Sequence changes in a nanobody against PqqD

The target is PqqD, the pyrroloquinoline quinone biosynthesis peptide chaperone from Alphaproteobacteria.

Target sequence: MKDRILISEESVPKFSSHVKLEFNKQREQWVVLAPEKLMVPDETSVAILKFCDGKSTIRSIIDKLTAQYKAKREVISRDVTGLIQDLADKGFMVTVNEGQD

Starting nanobody, numbered sequentially along the chain: QVQLQESGGGLVQAGGSLRLSCAASGRSISDYNVGWYRQAPGKEREFVATILKPGWEKYADSVKGRFTISRDNAKNTVYLQMNSLKPEDTAVYYCAAKLEGGMVLAPEADPELYWGQGTQVTVSS

Structure prediction before any mutation:
């Protein structure tokens, strides 16, 4: 019944504890490391996840990507929010202030 | 395995236009990030443009405003429309594809970048 984190443009996303994005030199690719999992994000996901530093709102992330990719804001917003919501649902992403309770 | 074939290169005068095609076979191009790269004689291969997915296009500064990348899923083809061509655009142009599948566990990842054979573009003054 509880406790889906709902992602909005005001949210400030960051990786959950013990989850991180890093460049793996042996694979020559970005990876997301989590307990007992190693995941490989596609290029779109990497572009988004590099901004998920606990300091940027999703609005700011969307605006930066929209400028960089010359895309319609609606498309970027849907893709950014969709990825971050999916990762939050899976426990890999949280928002600033989520863990205060 | 996706296989890529470039076409549409040739000789054109400065200020002219060309449209390059990158035709895919074996797999649907819609599953891939597709980019264009170029290599002039004696230089390293350099990034030109990429289309990660619909609405996610990025360009090198040297080609912004002149080149447009696009995708036609029905024809399984990615295009590079090149306008206002300059002699400095002379190069072999390559398309390359990398699987765009979201986030997958490492054993299921396909890290390989699949390259076409290239097409020559020559811009004369």
């Amino acid at each position: 019944m509880k406790d889906r984190i709902l992602i909005s443009e005001e949210s400030v996303p960051k990786f959950s504890s013990h989850v991180k994005l890093e460049f793996n030199k042996q694979r020559e690719q970005w990876v997301v490391l989590a307990p007992e999992k190693l995941m490989v994000p596609d290029e779109t996901s990497v572009a988004i996840l590099k901004f998920c530093d606990g300091k940027s709102t999703i609005r700011s992330i969307i605006d930066k990507l929209t400028a960089q990719y010359k895309a319609k804001r609606e498309v970027i917003s849907r893709d950014v929010t969709g990825l971050i919501q999916d990762l939050a649902d899976k426990g890999f992403m949280v928002t600033v202030n989520e863990g205060q309770d | 395995q996706v296989q890529l074939q470039e076409s549409g290169g040739g000789l054109v005068q400065a200020g002219g236009s060309l449209r390059l095609s990158c035709a895919a076979s074996g797999r649907s191009i819609s599953d891939y990030n597709v980019g264009w790269y170029r290599q002039a004689p004696g230089k390293e291969r350099e990034f030109v443009a990429t289309i990660l997915k619909p609405g996610w296009e990025k360009y090198a500064d040297s080609v912004k405003g002149r080149f447009t990348i696009s995708r036609d899923n029905a024809k399984n083809t990615v295009y590079l429309q090149m306008n206002s061509l300059k002699p400095e655009d002379t190069a072999v142009y390559y398309c390359a594809a990398k699987l765009e599948g979201g986030m997958v566990l490492a054993p299921e990842a396909d890290p390989e970048l699949y390259w076409g054979q290239g097409t020559q573009v020559t811009v004369s003054s």

All structures and binding effects described here are computed predictions, and none has been measured.

1. The binder's Val104, in CDR3, makes a backbone hydrogen bond with target Val40. Would you expect V104P to make the binder stick better? No, it is predicted to bind worse, so the starting design remains our template. No reliable pose emerges, but proline lacks a backbone NH and probably cannot pair with the target strand as valine does.

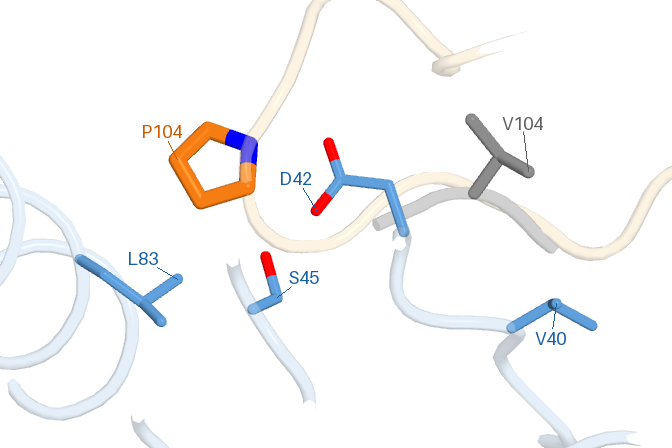
V104P laid onto the template's pose, with the old side chain gray, the new one orange, and target Val40, Asp42, Ser45 and Leu83 blue. Here and below, any dashes link polar atoms that lie close in one sampled model; the discussion ignores those that don't recur across predictions.

2. Binder Glu100 hydrogen-bonds to target Glu43 and Thr44 while lying against Asp42, whose backbone pairs with binder Gly102. Should E100F/G102I bind better? No, predicted binding is far worse. The variant cannot be placed with confidence. Two bulky side chains may crowd the loop, though we cannot separate their effects.

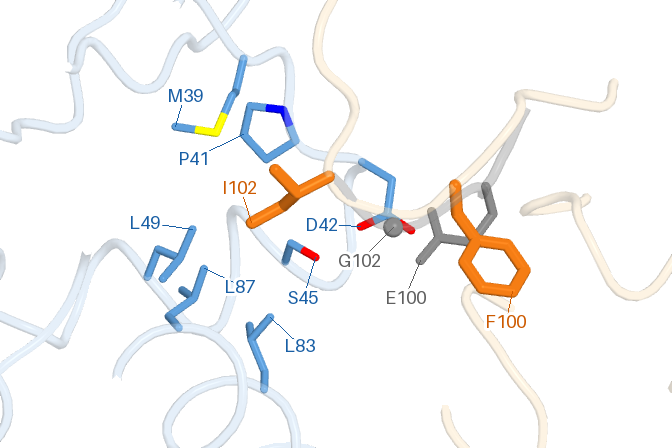
E100F/G102I with target residues including Met39, Pro41 and Asp42.

3. Does E100S, replacing that same glutamate beside target Asp42, improve predicted binding? Yes, greatly, and this variant becomes the template. Ser100 hydrogen-bonds to Asp42. Binder Pro54 now rests against target Thr44 and Asp79, while binder Lys53 loses its Thr44 contact and Asp79 salt bridge. A small, neutral residue probably relieves both crowding and repulsion between negative charges.

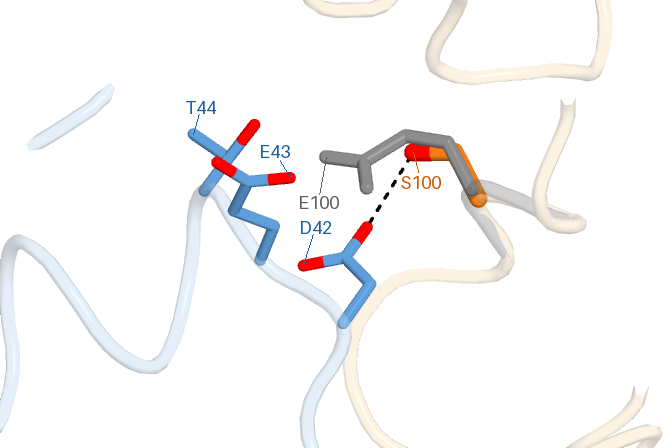
E100S with target Asp42, Glu43 and Thr44.

4. Binder Leu52, in CDR2, rests against target Glu43, Thr44 and Tyr69, and binder Gly102 bonds to target Asp42. Would you expect L52E/G102I to hold on better? No, modelled binding is far weaker. The pose shifts, and Ile102 reaches target Met39, Pro41, Leu83 and Leu87 but loses glycine's hydrogen bonds. Glu52 bonds to Thr44 yet brings negative charge near Asp42 and Glu43. Either cost could outweigh the added packing.

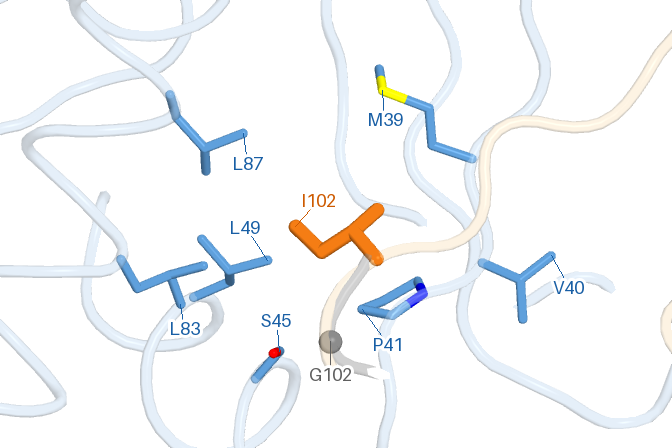
G102I with target residues including Met39, Pro41, Leu83 and Leu87.

5. Binder Asn33, in CDR1, only grazes target Glu43 and Thr44, while binder Met103 lies against target Val32, Met39, Pro41 and Leu87. Should N33R/M103I raise binding? No, it falls sharply in the prediction. Arg33 forms a salt bridge with Glu43, and Ile103 trades Val32 for target Ser45. In CDR2, Lys53 regains its salt bridge while Pro54 and Trp56 lose contacts. Disturbed packing may outweigh the salt bridges, but neither change is isolated.

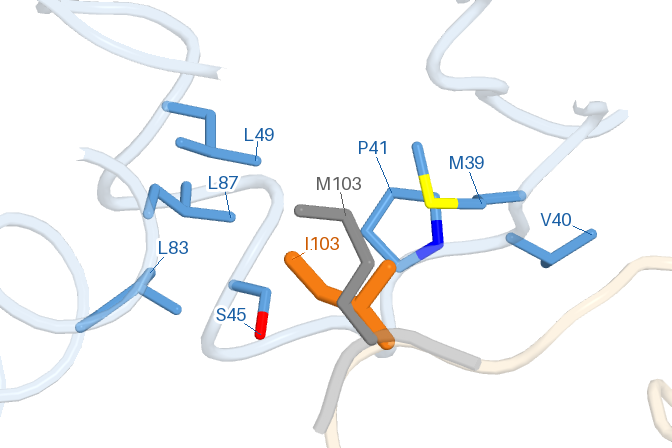
M103I with target residues including Met39, Pro41, Ser45 and Leu87.

6. Binder Gly101 brushes target Asp42, and Met103 still covers the target's hydrophobic patch. Does G101E/M103V improve predicted binding? Yes, and both changes enter the template. Glu101 hydrogen-bonds to Asp42 through its backbone, Val103 keeps only target Met39 and Pro41, and binder Pro54 leaves target Thr44. The loop may sit better this way, although neither change can take the credit alone.

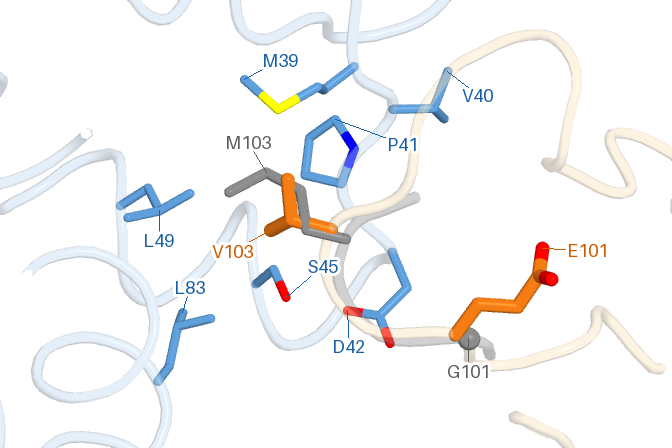
G101E/M103V with target residues including Met39, Pro41 and Asp42.

7. Binder Ser100 hydrogen-bonds to target Asp42, whereas binder Pro107 has no lasting contact with the target. Do you think S100A/P107S will stick better? Yes, computed binding improves, and we carry both forward. Ala100 only skims Asp42, and Ser107 finds no steady partner. The contacts do not explain the gain, but serine's hydrogen bond at 100 appears dispensable.

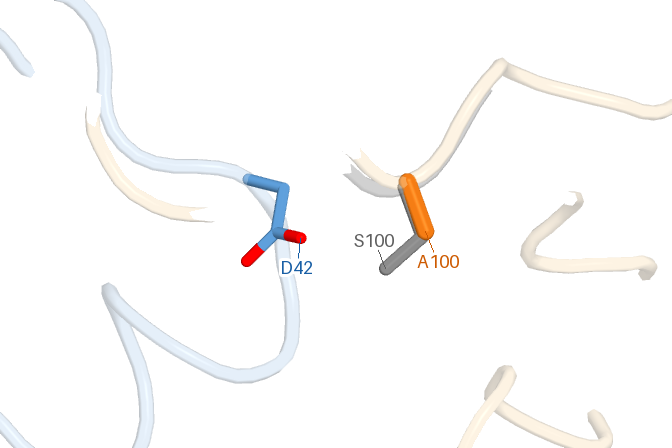
S100A beside target Asp42.

8. Binder Ala106 lies against target Leu38 and pairs with its backbone. Should A106V help? No, predicted binding stays about the same, and the template keeps alanine. Val106 preserves both interactions and also reaches target Val40. There seems to be room for the extra bulk, with little reward for it.

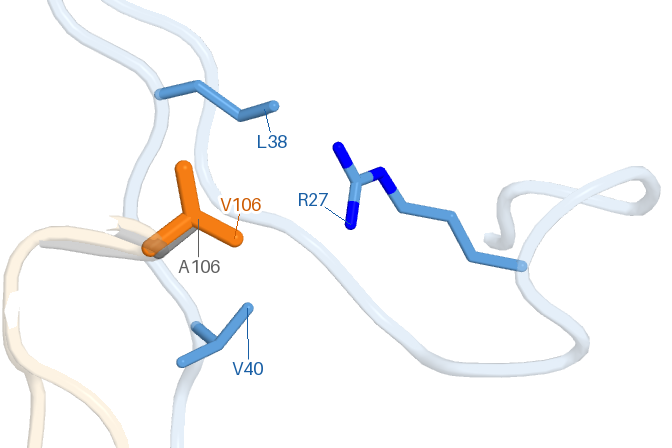
A106V with target Arg27, Leu38 and Val40.

9. Return to binder Leu52, spanning target Glu43, Thr44 and Tyr69. Does L52V improve predicted binding? No, it makes it worse. Val52 retains only Glu43, although the backbone of binder Lys53 gains a hydrogen bond to Thr44. Valine is probably too short to fill the space that leucine occupies.

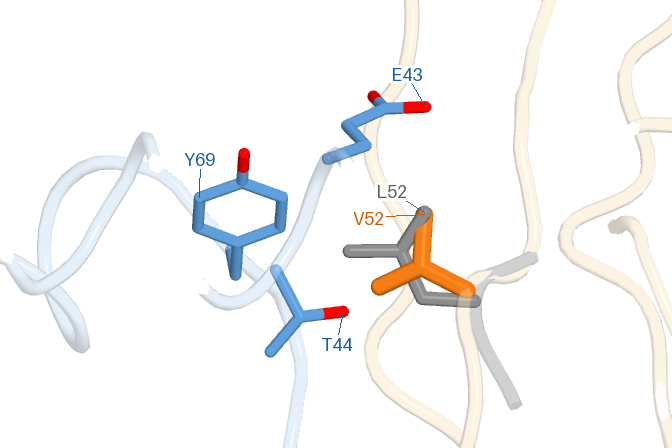
L52V with target Glu43, Thr44 and Tyr69.

10. Binder Ala100 makes only glancing contact with target Asp42. Would you expect A100R to tighten the association? No, it is predicted to weaken it greatly. Arg100 hardly touches Asp42 and forms no salt bridge. Binder Lys53 takes over from Pro54 at target Asp79, and binder Trp56 loses target Ala71. Size seems to matter more at 100 than complementary charge.

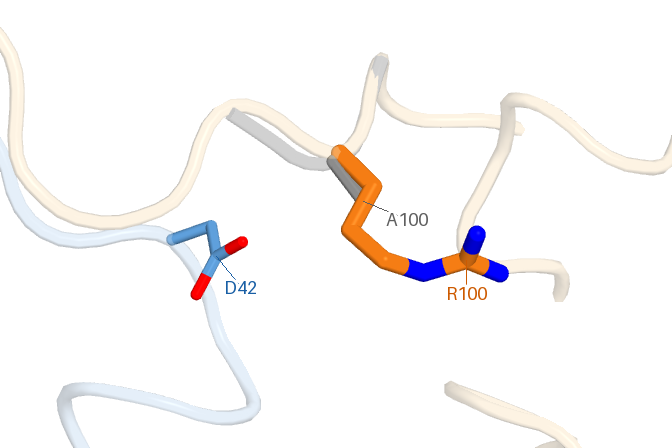
A100R beside target Asp42.

11. Binder Val103 sits on target Met39 and Pro41. Should V103T bind better? No, modelled binding goes down. Thr103 merely brushes Pro41 and target Ser45. Threonine has nearly valine's shape, with a hydroxyl replacing a methyl, so the loss suggests that this patch prefers a nonpolar surface.

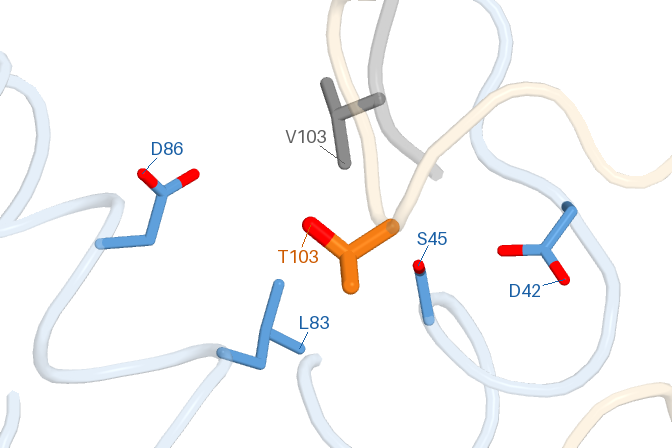
V103T, with the template laid onto the new pose, near target Asp42, Ser45, Leu83 and Asp86.

12. Does V103S, at that same contact with target Met39 and Pro41, improve predicted binding? No, it worsens it. Ser103 has only faint contacts with target Ser45, Leu83, Asp86 and Lys90. Binder Glu101 and Gly102 lose backbone hydrogen bonds to target Asp42, though new bonds appear elsewhere. Hydrophobic packing at 103 may help hold the neighbouring backbone in place.

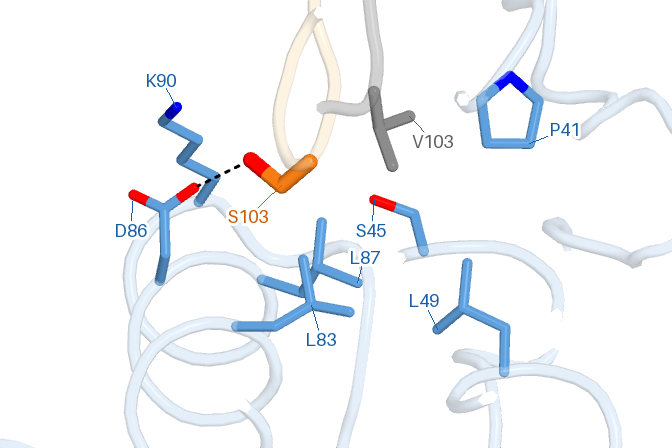
V103S with target residues including Ser45, Leu83, Asp86 and Lys90.

13. Binder Glu57 leans on target Lys70, and their backbones share a hydrogen bond. Do you think E57W will give a firmer hold? No, computed binding is worse. Trp57 keeps both interactions and adds target Ala71, so the contacts leave the decline unexplained. Losing a negative charge near the lysine is one possibility.

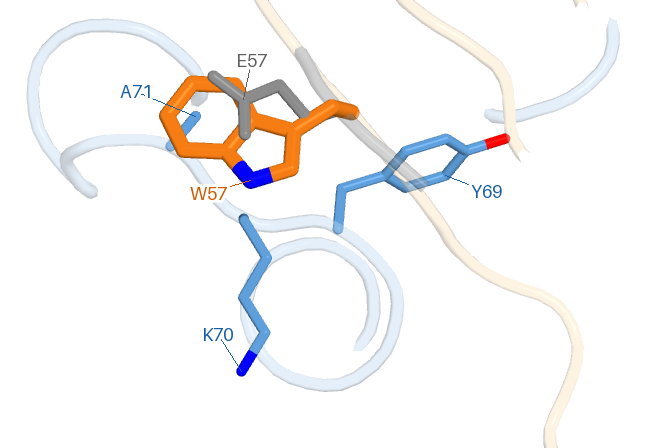
E57W with target Tyr69, Lys70 and Ala71.

14. Binder Gly102 and Ala106 pair with the backbones of target Asp42 and Leu38, respectively. Should G102D/A106G raise binding? No, it drops in the prediction. Asp102 scarcely meets Asp42, Gly106 has no stable contact, and binder Glu101, Val104 and Leu105 lose their holds on target Asp42, Val40 and Lys37. Charge repulsion, added flexibility or both may be loosening the strand pairing.

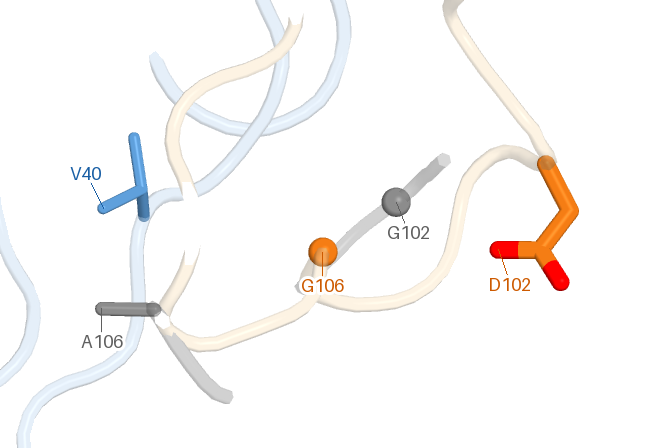
G102D/A106G, with the template laid onto the new pose, near target Val40.

15. Binder Thr50 lies just within reach of target Glu43. Does T50N improve predicted binding? No, it is roughly neutral, and threonine stays. Asn50 does hydrogen-bond to Glu43, but that bond may only repay the cost of taking both groups away from water.

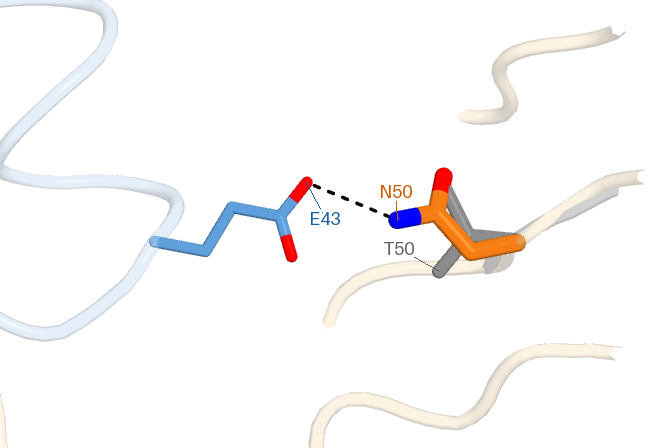
T50N beside target Glu43.

16. Consider binder Leu52 again, against target Glu43, Thr44 and Tyr69. Would you expect L52I to stick better? No, modelled binding is worse. Ile52 touches the same residues, and binder Lys53 adds a backbone hydrogen bond to Thr44, so the contacts offer no explanation. Branching next to the backbone, which isoleucine shares with valine, may fit less well here.

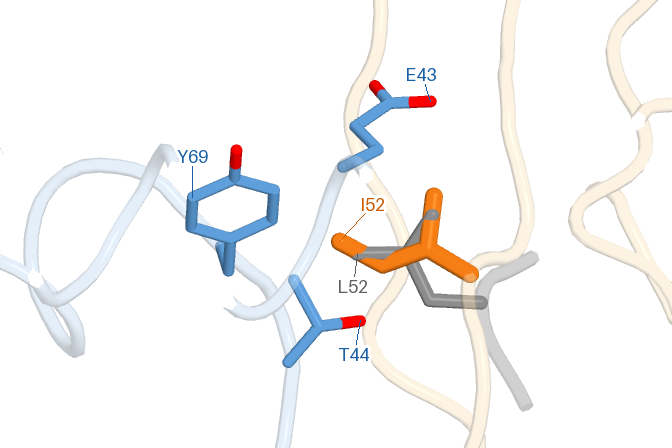
L52I with target Glu43, Thr44 and Tyr69.

17. Binder Thr50 and Ala100 lightly touch target Glu43 and Asp42, respectively. Should T50I/A100Y bind better? No, predicted binding is far worse. Ile50 still only grazes Glu43, while Tyr100 presses against Asp42. Excess bulk at 100 would fit the earlier variants, although a cost from Ile50 cannot be excluded.

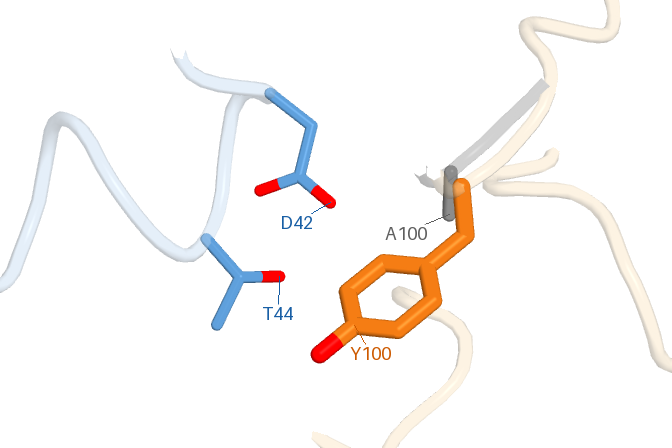
A100Y with target Asp42 and Thr44.

The best design overall is variant 7, which carries E100A/G101E/M103V/P107S relative to the start. It is predicted to bind far better than the starting nanobody, and its interface is modelled with confidence.

Final sequence: QVQLQESGGGLVQAGGSLRLSCAASGRSISDYNVGWYRQAPGKEREFVATILKPGWEKYADSVKGRFTISRDNAKNTVYLQMNSLKPEDTAVYYCAAKLAEGVVLASEADPELYWGQGTQVTVSS

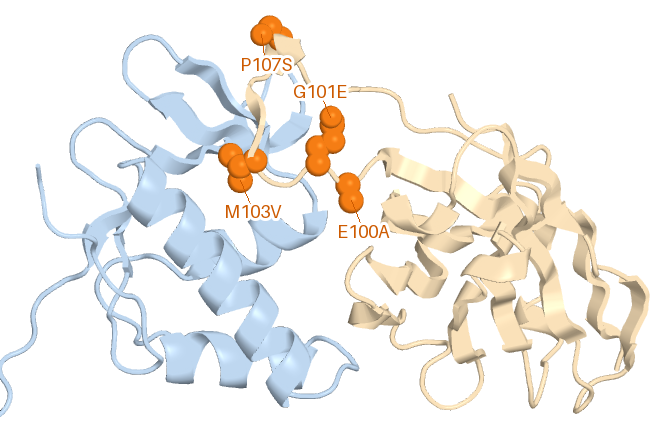
The whole final complex, with the target pale blue, the binder pale orange and the side chains that differ from the start as orange spheres.

So what does this target want from a binder? The predictions favor a CDR3 that runs along the target's backbone, with binder Gly102, Val104 and Ala106 pairing with target Asp42, Val40 and Leu38. They favor a small, neutral residue at 100, either alanine or serine, and a nonpolar one at 103, where valine outperforms threonine and serine. Position 106 accepts alanine or valine. Glycine looks safest at 102, although it is only ever replaced alongside another change. Glu101 and Ser107 also arrive in paired changes, so their separate worth is unknown.

CDR2 supplies the other main contact. Binder Trp56, never varied here, nestles among target Thr44, Ile48, Leu65, Tyr69, Ala71 and Ile76 and hydrogen-bonds to target Asp79, with binder Pro54 and Lys58 adding packing on either side. Around it, the predictions favor leucine at 52 and glutamate over tryptophan at 57.

They argue against bulk at 100, polar residues at 103, proline at 104, and valine or isoleucine at 52. Above all, they favor preserving backbone pairing and close fit, since an extra contact or hydrogen bond does not reliably improve computed binding.